# Reading minibinder mutations against a peroxiredoxin

The surface this binder covers is a mostly helical patch, bordered by loops and a little strand, on a thioredoxin-dependent peroxiredoxin from a Verrucomicrobiota bacterium. The binder is a 92-residue miniprotein. Every structure and outcome here is computed, and no affinity is measured.

Target: MNTTTLTAGDAAPDFSGTAVGAEFAEGKPFQLRDYFGEQIVLYFYPQDHTPGCTAQACKLRDAWAEFGSRANLFGISTDSPESHRAFIELNSLPFPLISDTRKSIVRAYGVWMEEPEGGKGDPFRTERTTFVIAPEGRIKTILRKVDPYTHDRLLLEALYS

Starting binder: QRFSRRAAQRVINYSRQAIKEHQQFQQQLQQGQLQHLSQQQQQQRQQHLRERQEGAERELERILQDFRDRGDREQERIVRDQLEAIRRVIHQ

Backbone model:
């Protein structure tokens, strides 16, 4: 059960982890506060290699010039760094992915959800939620439970505002 | 819009990757290495590569103008050089 609820204006929880891809290459340490000073996007998604998560990532890739010019963007899931490397390579993703295998980041951001009994048998999953963090480290916008096929348009609008 | 040097670098890196992917795709075509793709799939891949190139061009133009307006001549030159590089690919 997730009891943490973040809202716009809250300080973004700092965290460390492993980032893969882009300037992080095969993997290196990540600390969120090192990237304050510009807009940061943390987009949480359920799982590498699934159709919705692939479509979401590829739409960001296809418009990367606009996203990369406006924010430092990181995708986050509970998949391993090895899974992230394959996902990045298969889809030519130009942005890094953060591996949260211990689920500490998804819990800190309140996006680790318990599925109702009678679902598809997986009792827990990452909610598809995106946080836009202002340069000073406070949450500007939260896009909760986003449709992966329209996420790119909603995010771009949030980055312009 | 004002662009940070880090944001400019992210778009420059993306533009360099788009050029590399274009060159790799052209080499694969020349060497017959795309027979696992239909003609329609090859055309779709070409179109996606073109759209990424043109997106990079548009953002590099905006970034160039911003650095020019601010008098950042070092960054202006760096961005201008990359803009010229992507334009040569688009013109092919």
């Amino acid at each position: 059960m997730n009891t943490t609820t973040l809202t716009a204006g809250d300080a973004a929880p700092d965290f460390s982890g492993t980032a893969v891809g882009a300037e992080f290459a095969e993997g290196k340490p990540f600390q969120l506060r090192d990237y304050f000073g510009e807009q940061i996007v943390l987009y949480f998604y359920p799982q590498d290699h699934t159709p919705g998560c692939t479509a979401q990532a590829c739409k960001l890739r296809d418009a990367w010039a606009e996203f990369g010019s406006r924010a430092n963007l990181f995708g986050i899931s509970t998949d391993s760094p090895e899974s992230h490397r394959a996902f990045i390579e298969l889809n030519s993703l130009p942005f890094p992915l953060i591996s949260d295998t211990r689920k500490s980041i998804v819990r800190a951001y309140g996006v680790w959800m318990e599925e109702p009994e009678g679902g598809k048998g997986d009792p827990f999953r990452t909610e598809r939620t995106t946080f836009v963090i202002a340069p000073e480290g406070r949450i500007k916008t939260i896009l909760r439970k986003v449709d992966p096929y329209t996420h790119d348009r909603l995010l771009l609008e949030a980055l312009y505002s | 819009q004002r662009f940070s040097r880090r944001a400019a670098q992210r778009v420059i890196n993306y533009s360099r990757q788009a050029i590399k992917e274009h060159q790799q795709f052209q080499q694969q075509l020349q060497q017959g290495q795309l027979q696992h793709l239909s003609q329609q799939q090859q055309q779709q891949r070409q179109q996606h590569l073109r759209e990424r190139q043109e997106g990079a061009e548009r953002e590099l133009e905006r970034i160039l103008q911003d650095f020019r307006d601010r008098g950042d001549r070092e960054q202006e030159r760096i961005v201008r050089d990359q803009l010229e590089a992507i334009r040569r690919v688009i013109h092919q």

In the starting model, binder helix 1 puts R10 near target E38 and Y14 against target W64, A65 and P94. Helix 2 faces the target stretch from R61 to R70. Each mutant is built on and compared with the reference, meaning the best design so far. Mutations always refer to the binder.

## Y14R/R52K

Taken on its own, this pair appears to strongly disfavor binding. In the reference, Y14 on helix 1 hydrogen-bonds to the backbone of target R61 and rests against W64, A65 and P94, while R52 on helix 2 sits near the like-charged target R61. The mutant has no reliable pose. Arginine may suit that nonpolar patch poorly, but the two mutations cannot be separated.

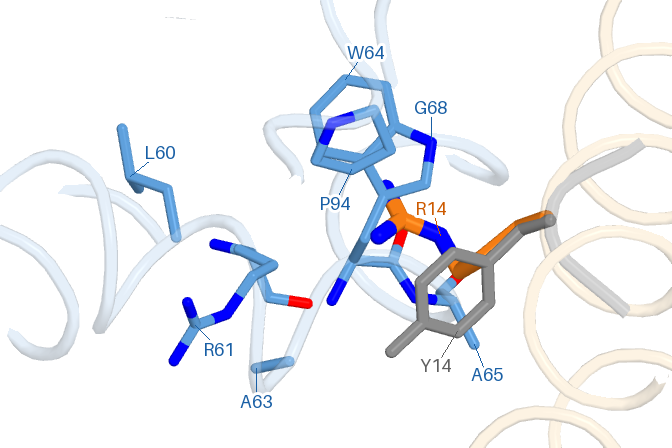
Y14R laid onto the earlier pose near target R61, W64, A65 and P94, with the old side chain gray, the new one orange and target residues blue. These views use one predicted model apiece and draw its polar contacts as dashes; only those that persist from model to model count as bonds in the text.

## R10K/Y14L

This mutant's engagement with the target likely fades sharply. R10, on helix 1, normally forms a salt bridge with target E38 and hydrogen-bonds to the backbone of G68 and A71. Lysine keeps the charge but lacks arginine's broad hydrogen-bonding head, and leucine lacks tyrosine's ring and hydroxyl. Either could explain why no convincing complex emerges.

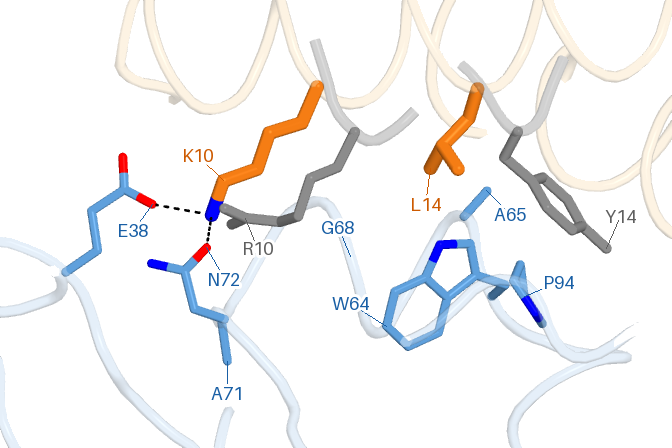
R10K/Y14L with target E38, W64, G68, A71 and P94.

## F3W/E21M

The predicted binding call for F3W/E21M is a large loss. In the N-terminal loop, W3 keeps phenylalanine's contact with target S69 and adds a hydrogen bond to its backbone, but binder A7 loses touch with that serine. On helix 1, M21 gives up a glancing contact with target S92. These small shifts don't explain the size of the drop.

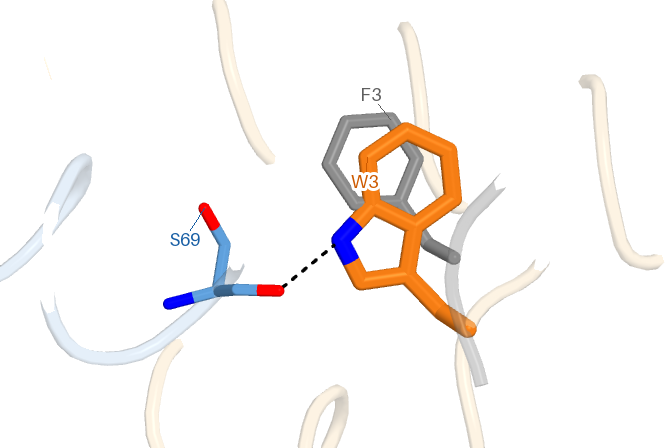
F3W beside target S69.

## R6Y/R10K

Carrying R6Y/R10K, the design is probably a weaker binder than the reference. On helix 1, R6 only grazes the target, whereas Y6 hydrogen-bonds to target E23 and leans on N72. K10 keeps the backbone bonds to target G68 and A71 and adds one to N72, but the E38 salt bridge disappears. The new contacts seemingly fail to pay for it.

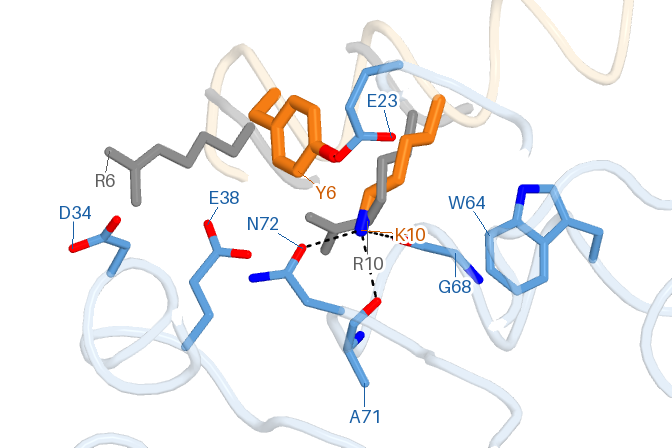
R6Y/R10K with target E23, E38, G68, A71 and N72.

## E21T/R52E

Relative to the reference, E21T/R52E makes the predicted interaction neither stronger nor weaker. T21 drops the faint contact with target S92. Reversing the charge at 52 removes a like-charge pairing with target R61 but creates another with target D62, plausibly an even trade. The reference stays.

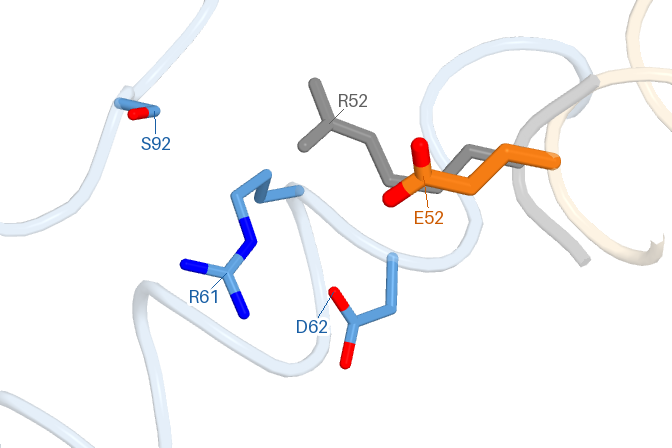
R52E with target R61, D62 and S92.

## R52Y/R62D

What R52Y/R62D produces in the model is much weaker binding. Both helix 2 arginines start near positive target residues, R52 by R61 and R62 by R70. Neither replacement makes a lasting contact. Removing repulsion ought to help, so the contacts leave this result unexplained.

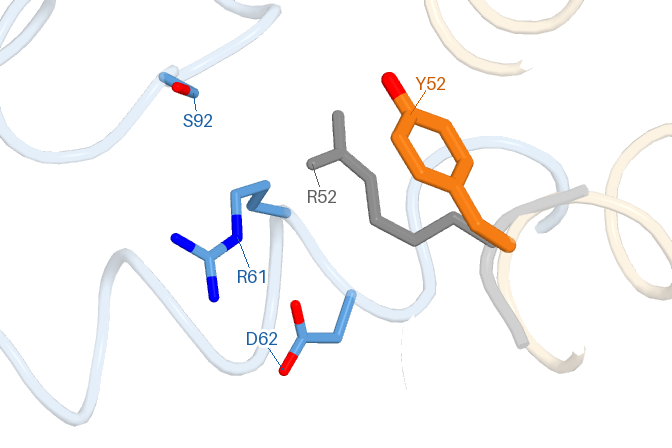
R52Y with target R61, D62 and S92.

## R52K/E59D

As a pair, R52K/E59D appears to disfavor binding heavily, and the pose becomes uncertain. E59, on helix 2, lies against target A65 and E66 and hydrogen-bonds to S69, despite sharing E66's charge. Aspartate keeps that charge with less reach and less carbon for packing. That may be the problem, though R52K is not cleared.

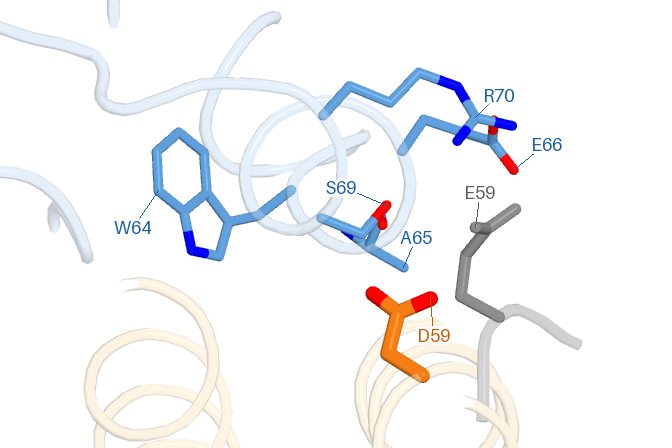
E59D with target A65, E66 and S69.

## E59I/R62L

The E59I/R62L mutant's engagement with the target likely intensifies. I59 gives up the hydrogen bond to target S69 but still packs against A65 and E66, now without a negative charge. L62 makes no steady contact, ending the like-charge pairing with target R70. Elsewhere, binder Q1 and F3 reach R70, and H48 hydrogen-bonds to target D62.

A plausible reading is that nonpolar side chains relieve repulsion while preserving packing. Both mutations carry forward into the new reference.

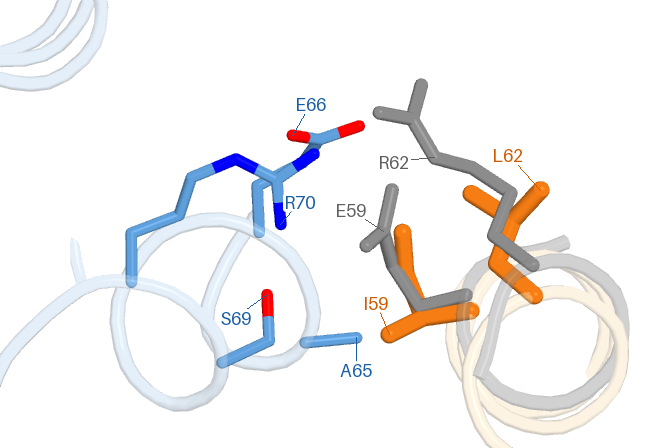
E59I/R62L with target A65, E66, S69 and R70.

## Y14L/I59N

The computed binding call for Y14L/I59N is a steep loss, with no trustworthy pose. Leucine again removes the ring beside target W64 and P94 and the hydroxyl available to the R61 backbone. Asparagine puts a polar amide where isoleucine covers target A65. Both changes could weaken packing.

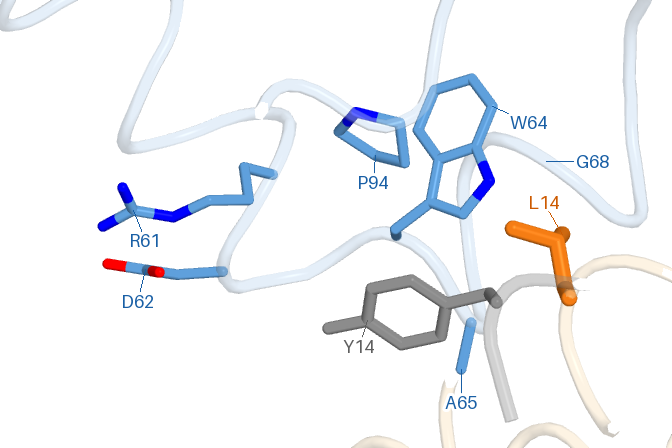
Y14L with target R61, W64, A65 and P94.

## F3N/E21D

With F3N/E21D, the design is probably a far weaker binder than the reference. F3 lies against target S69 and R70, whereas the small, polar N3 merely brushes S69. D21 loses the marginal contact with target S92. Since E21T was tolerated alongside R52E, the missing ring is the likelier cause, though it is not isolated.

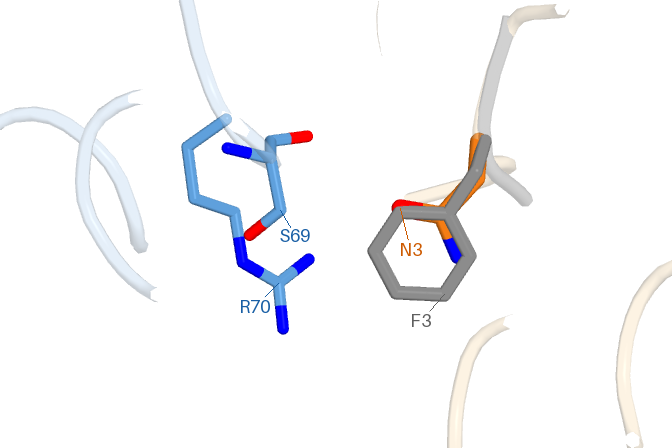
F3N with target S69 and R70.

## R6G/R10L

Against the reference, R6G/R10L makes the predicted interaction much weaker, and the binder finds no dependable placement. In this reference, R6 hydrogen-bonds to the backbone of target D34. Glycine removes that side chain and may loosen helix 1. Leucine cannot reproduce R10's salt bridge to target E38 or its bonds to the G68 and A71 backbone.

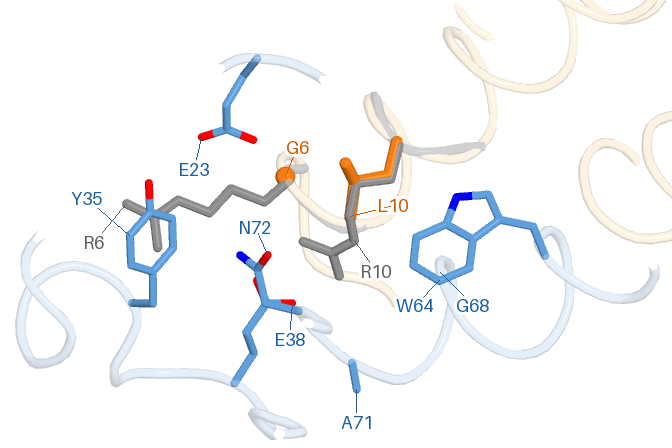
R6G/R10L laid onto the earlier pose near target E38, G68, A71 and N72.

## G55L/A56I

What G55L/A56I yields is tighter predicted binding. Both small helix 2 residues scarcely reach target A65. Now L55 packs against target A63 and A65, and I56 against A65. Alanines leave room for a partner's bulk, so the larger side chains probably fill empty space, and replacing glycine may also steady the helix.

The gain comes even though binder H48 loses its bond to target D62 and R52 parts from target R61. Both mutations join the reference.

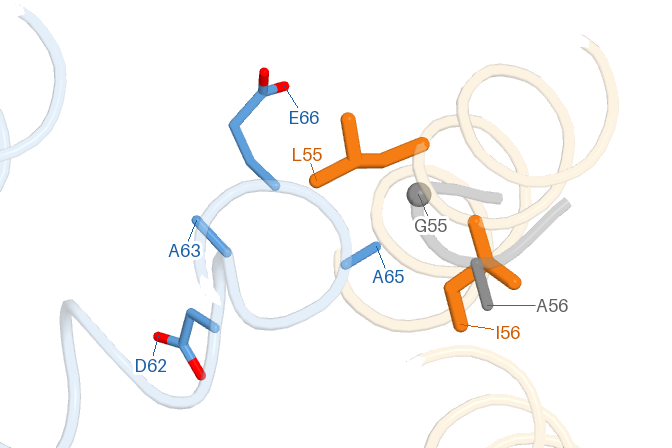
G55L/A56I with target D62, A63, A65 and E66.

## A18V/H48N

Taken together, A18V and H48N appear to favor binding. On helix 2, H48 simply rests against target D62, while N48 hydrogen-bonds to it, a natural pairing of amide and carboxylate. Position 18, on helix 1, has no steady target contact before or after.

Nearby, binder Q17 gains a bond to the backbone of target S92 and Y14 packs against target R61, although R52 is again close to that arginine. Valine could act indirectly, so the credit is shared. This mutant becomes the reference.

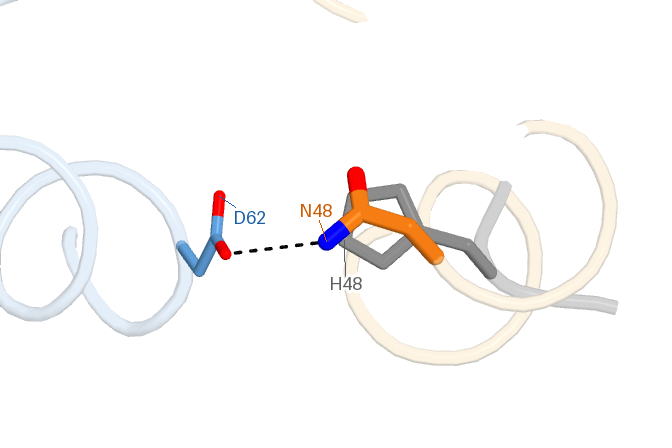
H48N beside target D62.

## V11A/I56Y

This mutant's engagement with the target likely falls away steeply, leaving no credible pose. V11, on helix 1, covers target A65 and S69, and I56 meets A65 from helix 2. Alanine may leave a gap, while tyrosine may be too large for its slot.

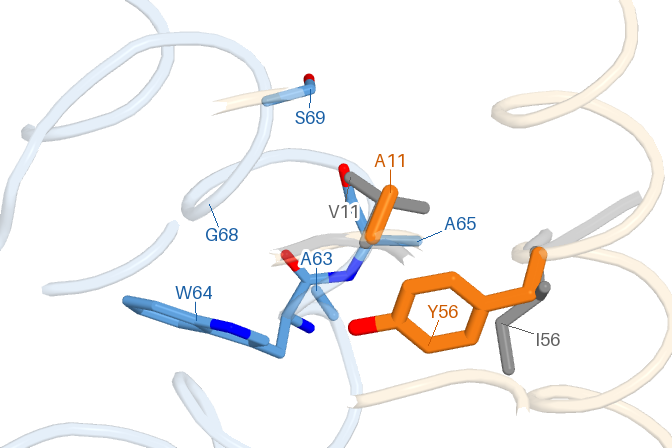
V11A/I56Y laid onto the earlier pose near target A63, W64, A65 and S69.

## Y14H/E21M

The modelled binding call for Y14H/E21M is a loss. H14 still touches target W64 and P94, but loses the R61 backbone bond and the packing against R61 and A65. M21 no longer grazes target S92. The smaller ring seems to do only part of tyrosine's job, although the pose survives, unlike in the mutants with leucine or arginine here.

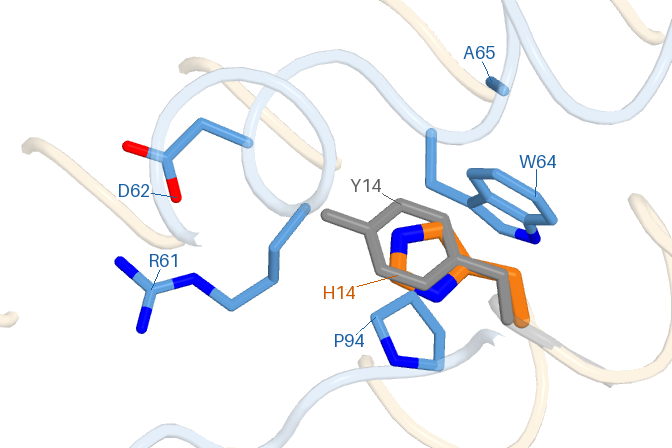
Y14H with target R61, W64, A65 and P94.

## E21D/R52Y

Carrying E21D/R52Y, the design probably binds far more weakly than the reference. By now R52 forms a salt bridge with target D62. Y52 packs against D62 and hydrogen-bonds to it, but the charge pairing is gone, as is binder N48's bond to D62. D21 loses its slight contact with target S92. The disruption around D62 may contribute, but cannot explain why R52Y also fared badly before that bridge existed.

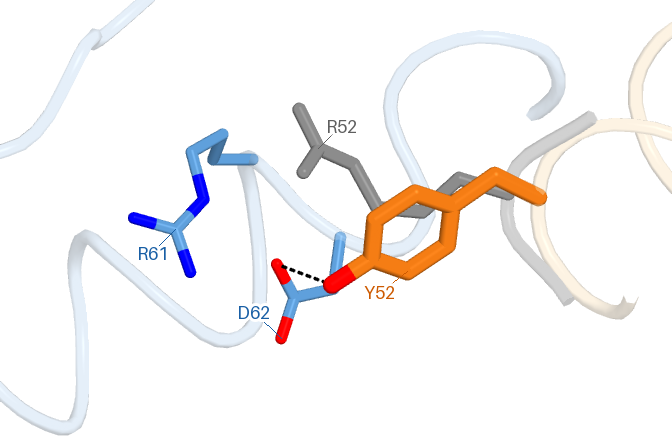
R52Y with target R61 and D62.

## N48H/R52D

Compared with the reference, N48H/R52D is expected to make the interaction weaker. H48 touches target D62 without hydrogen-bonding, and D52 replaces the salt bridge with a like-charge pairing. Binder Y14 also slips off target A65. An acid at 52 was tolerated earlier, perhaps because there was then no bridge to lose.

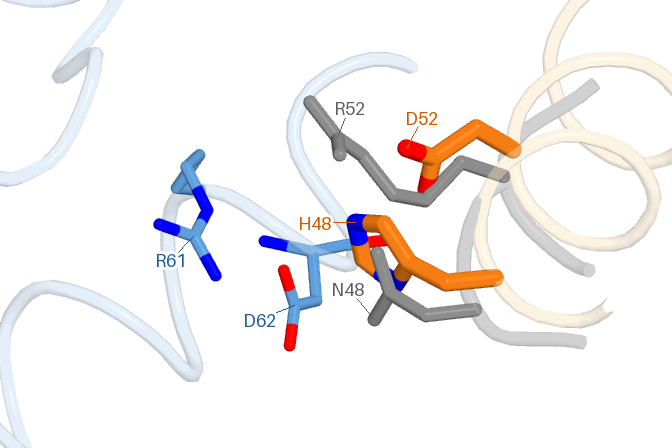
N48H/R52D with target R61 and D62.

## R6L/A7L

What R6L/A7L produces is weaker predicted binding. Position 6 makes only light contacts either way. On helix 1, L7 keeps alanine's contact with target S69 and also presses on E38. Binder R10 gains a bond to target N72 but loses its E38 salt bridge, suggesting that leucine crowds the pair. Binder I56 and I59 also lose contact with target A65 and E66, respectively.

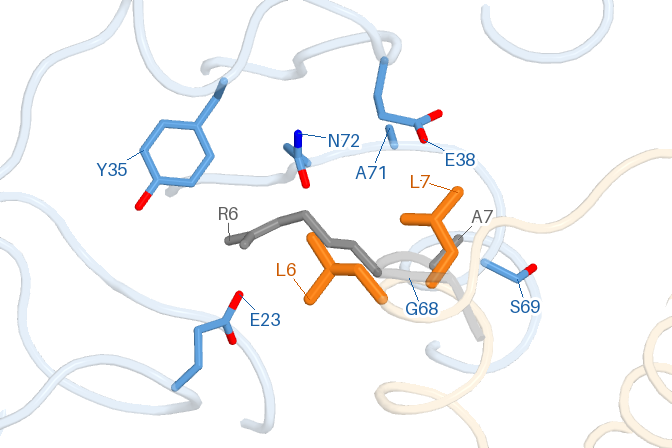
R6L/A7L with target E38, S69 and N72.

## What this target wants

The best design carries A18V/H48N/G55L/A56I/E59I/R62L. It is predicted to bind far better than the start, with a confidently modelled interface.

Final binder: QRFSRRAAQRVINYSRQVIKEHQQFQQQLQQGQLQHLSQQQQQQRQQNLRERQELIERILELILQDFRDRGDREQERIVRDQLEAIRRVIHQ

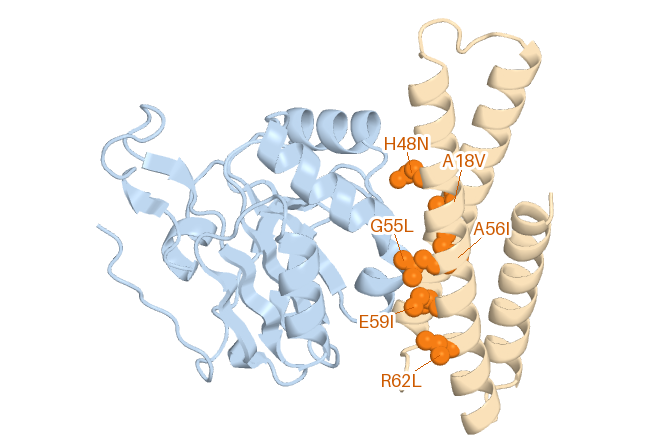
The final complex, with the target pale blue, the binder pale orange and side chains that differ from the start as orange spheres.

Every mutant changes two positions, so preferences for single residues are inferences. On helix 1, the predictions favor arginine at 10, pairing with target E38 and the G68 and A71 backbone, and tyrosine at 14, covering target W64, A65 and P94 while bonding to the R61 backbone. Around target S69, they favor keeping the binder's F3, small A7 and V11.

On helix 2, they favor aliphatic side chains at 55, 56 and 59 around target A65, and leucine over a charged residue at 62. Target D62 appears best served by an amide at binder 48 and arginine at 52.

The predictions argue against replacing R10 or Y14, shrinking F3 or V11, placing short polar residues at 59, and adding bulk through F3W, A7L or tyrosine at 52 or 56. New contacts seem a poor trade when they cost the salt bridges to target E38 or D62.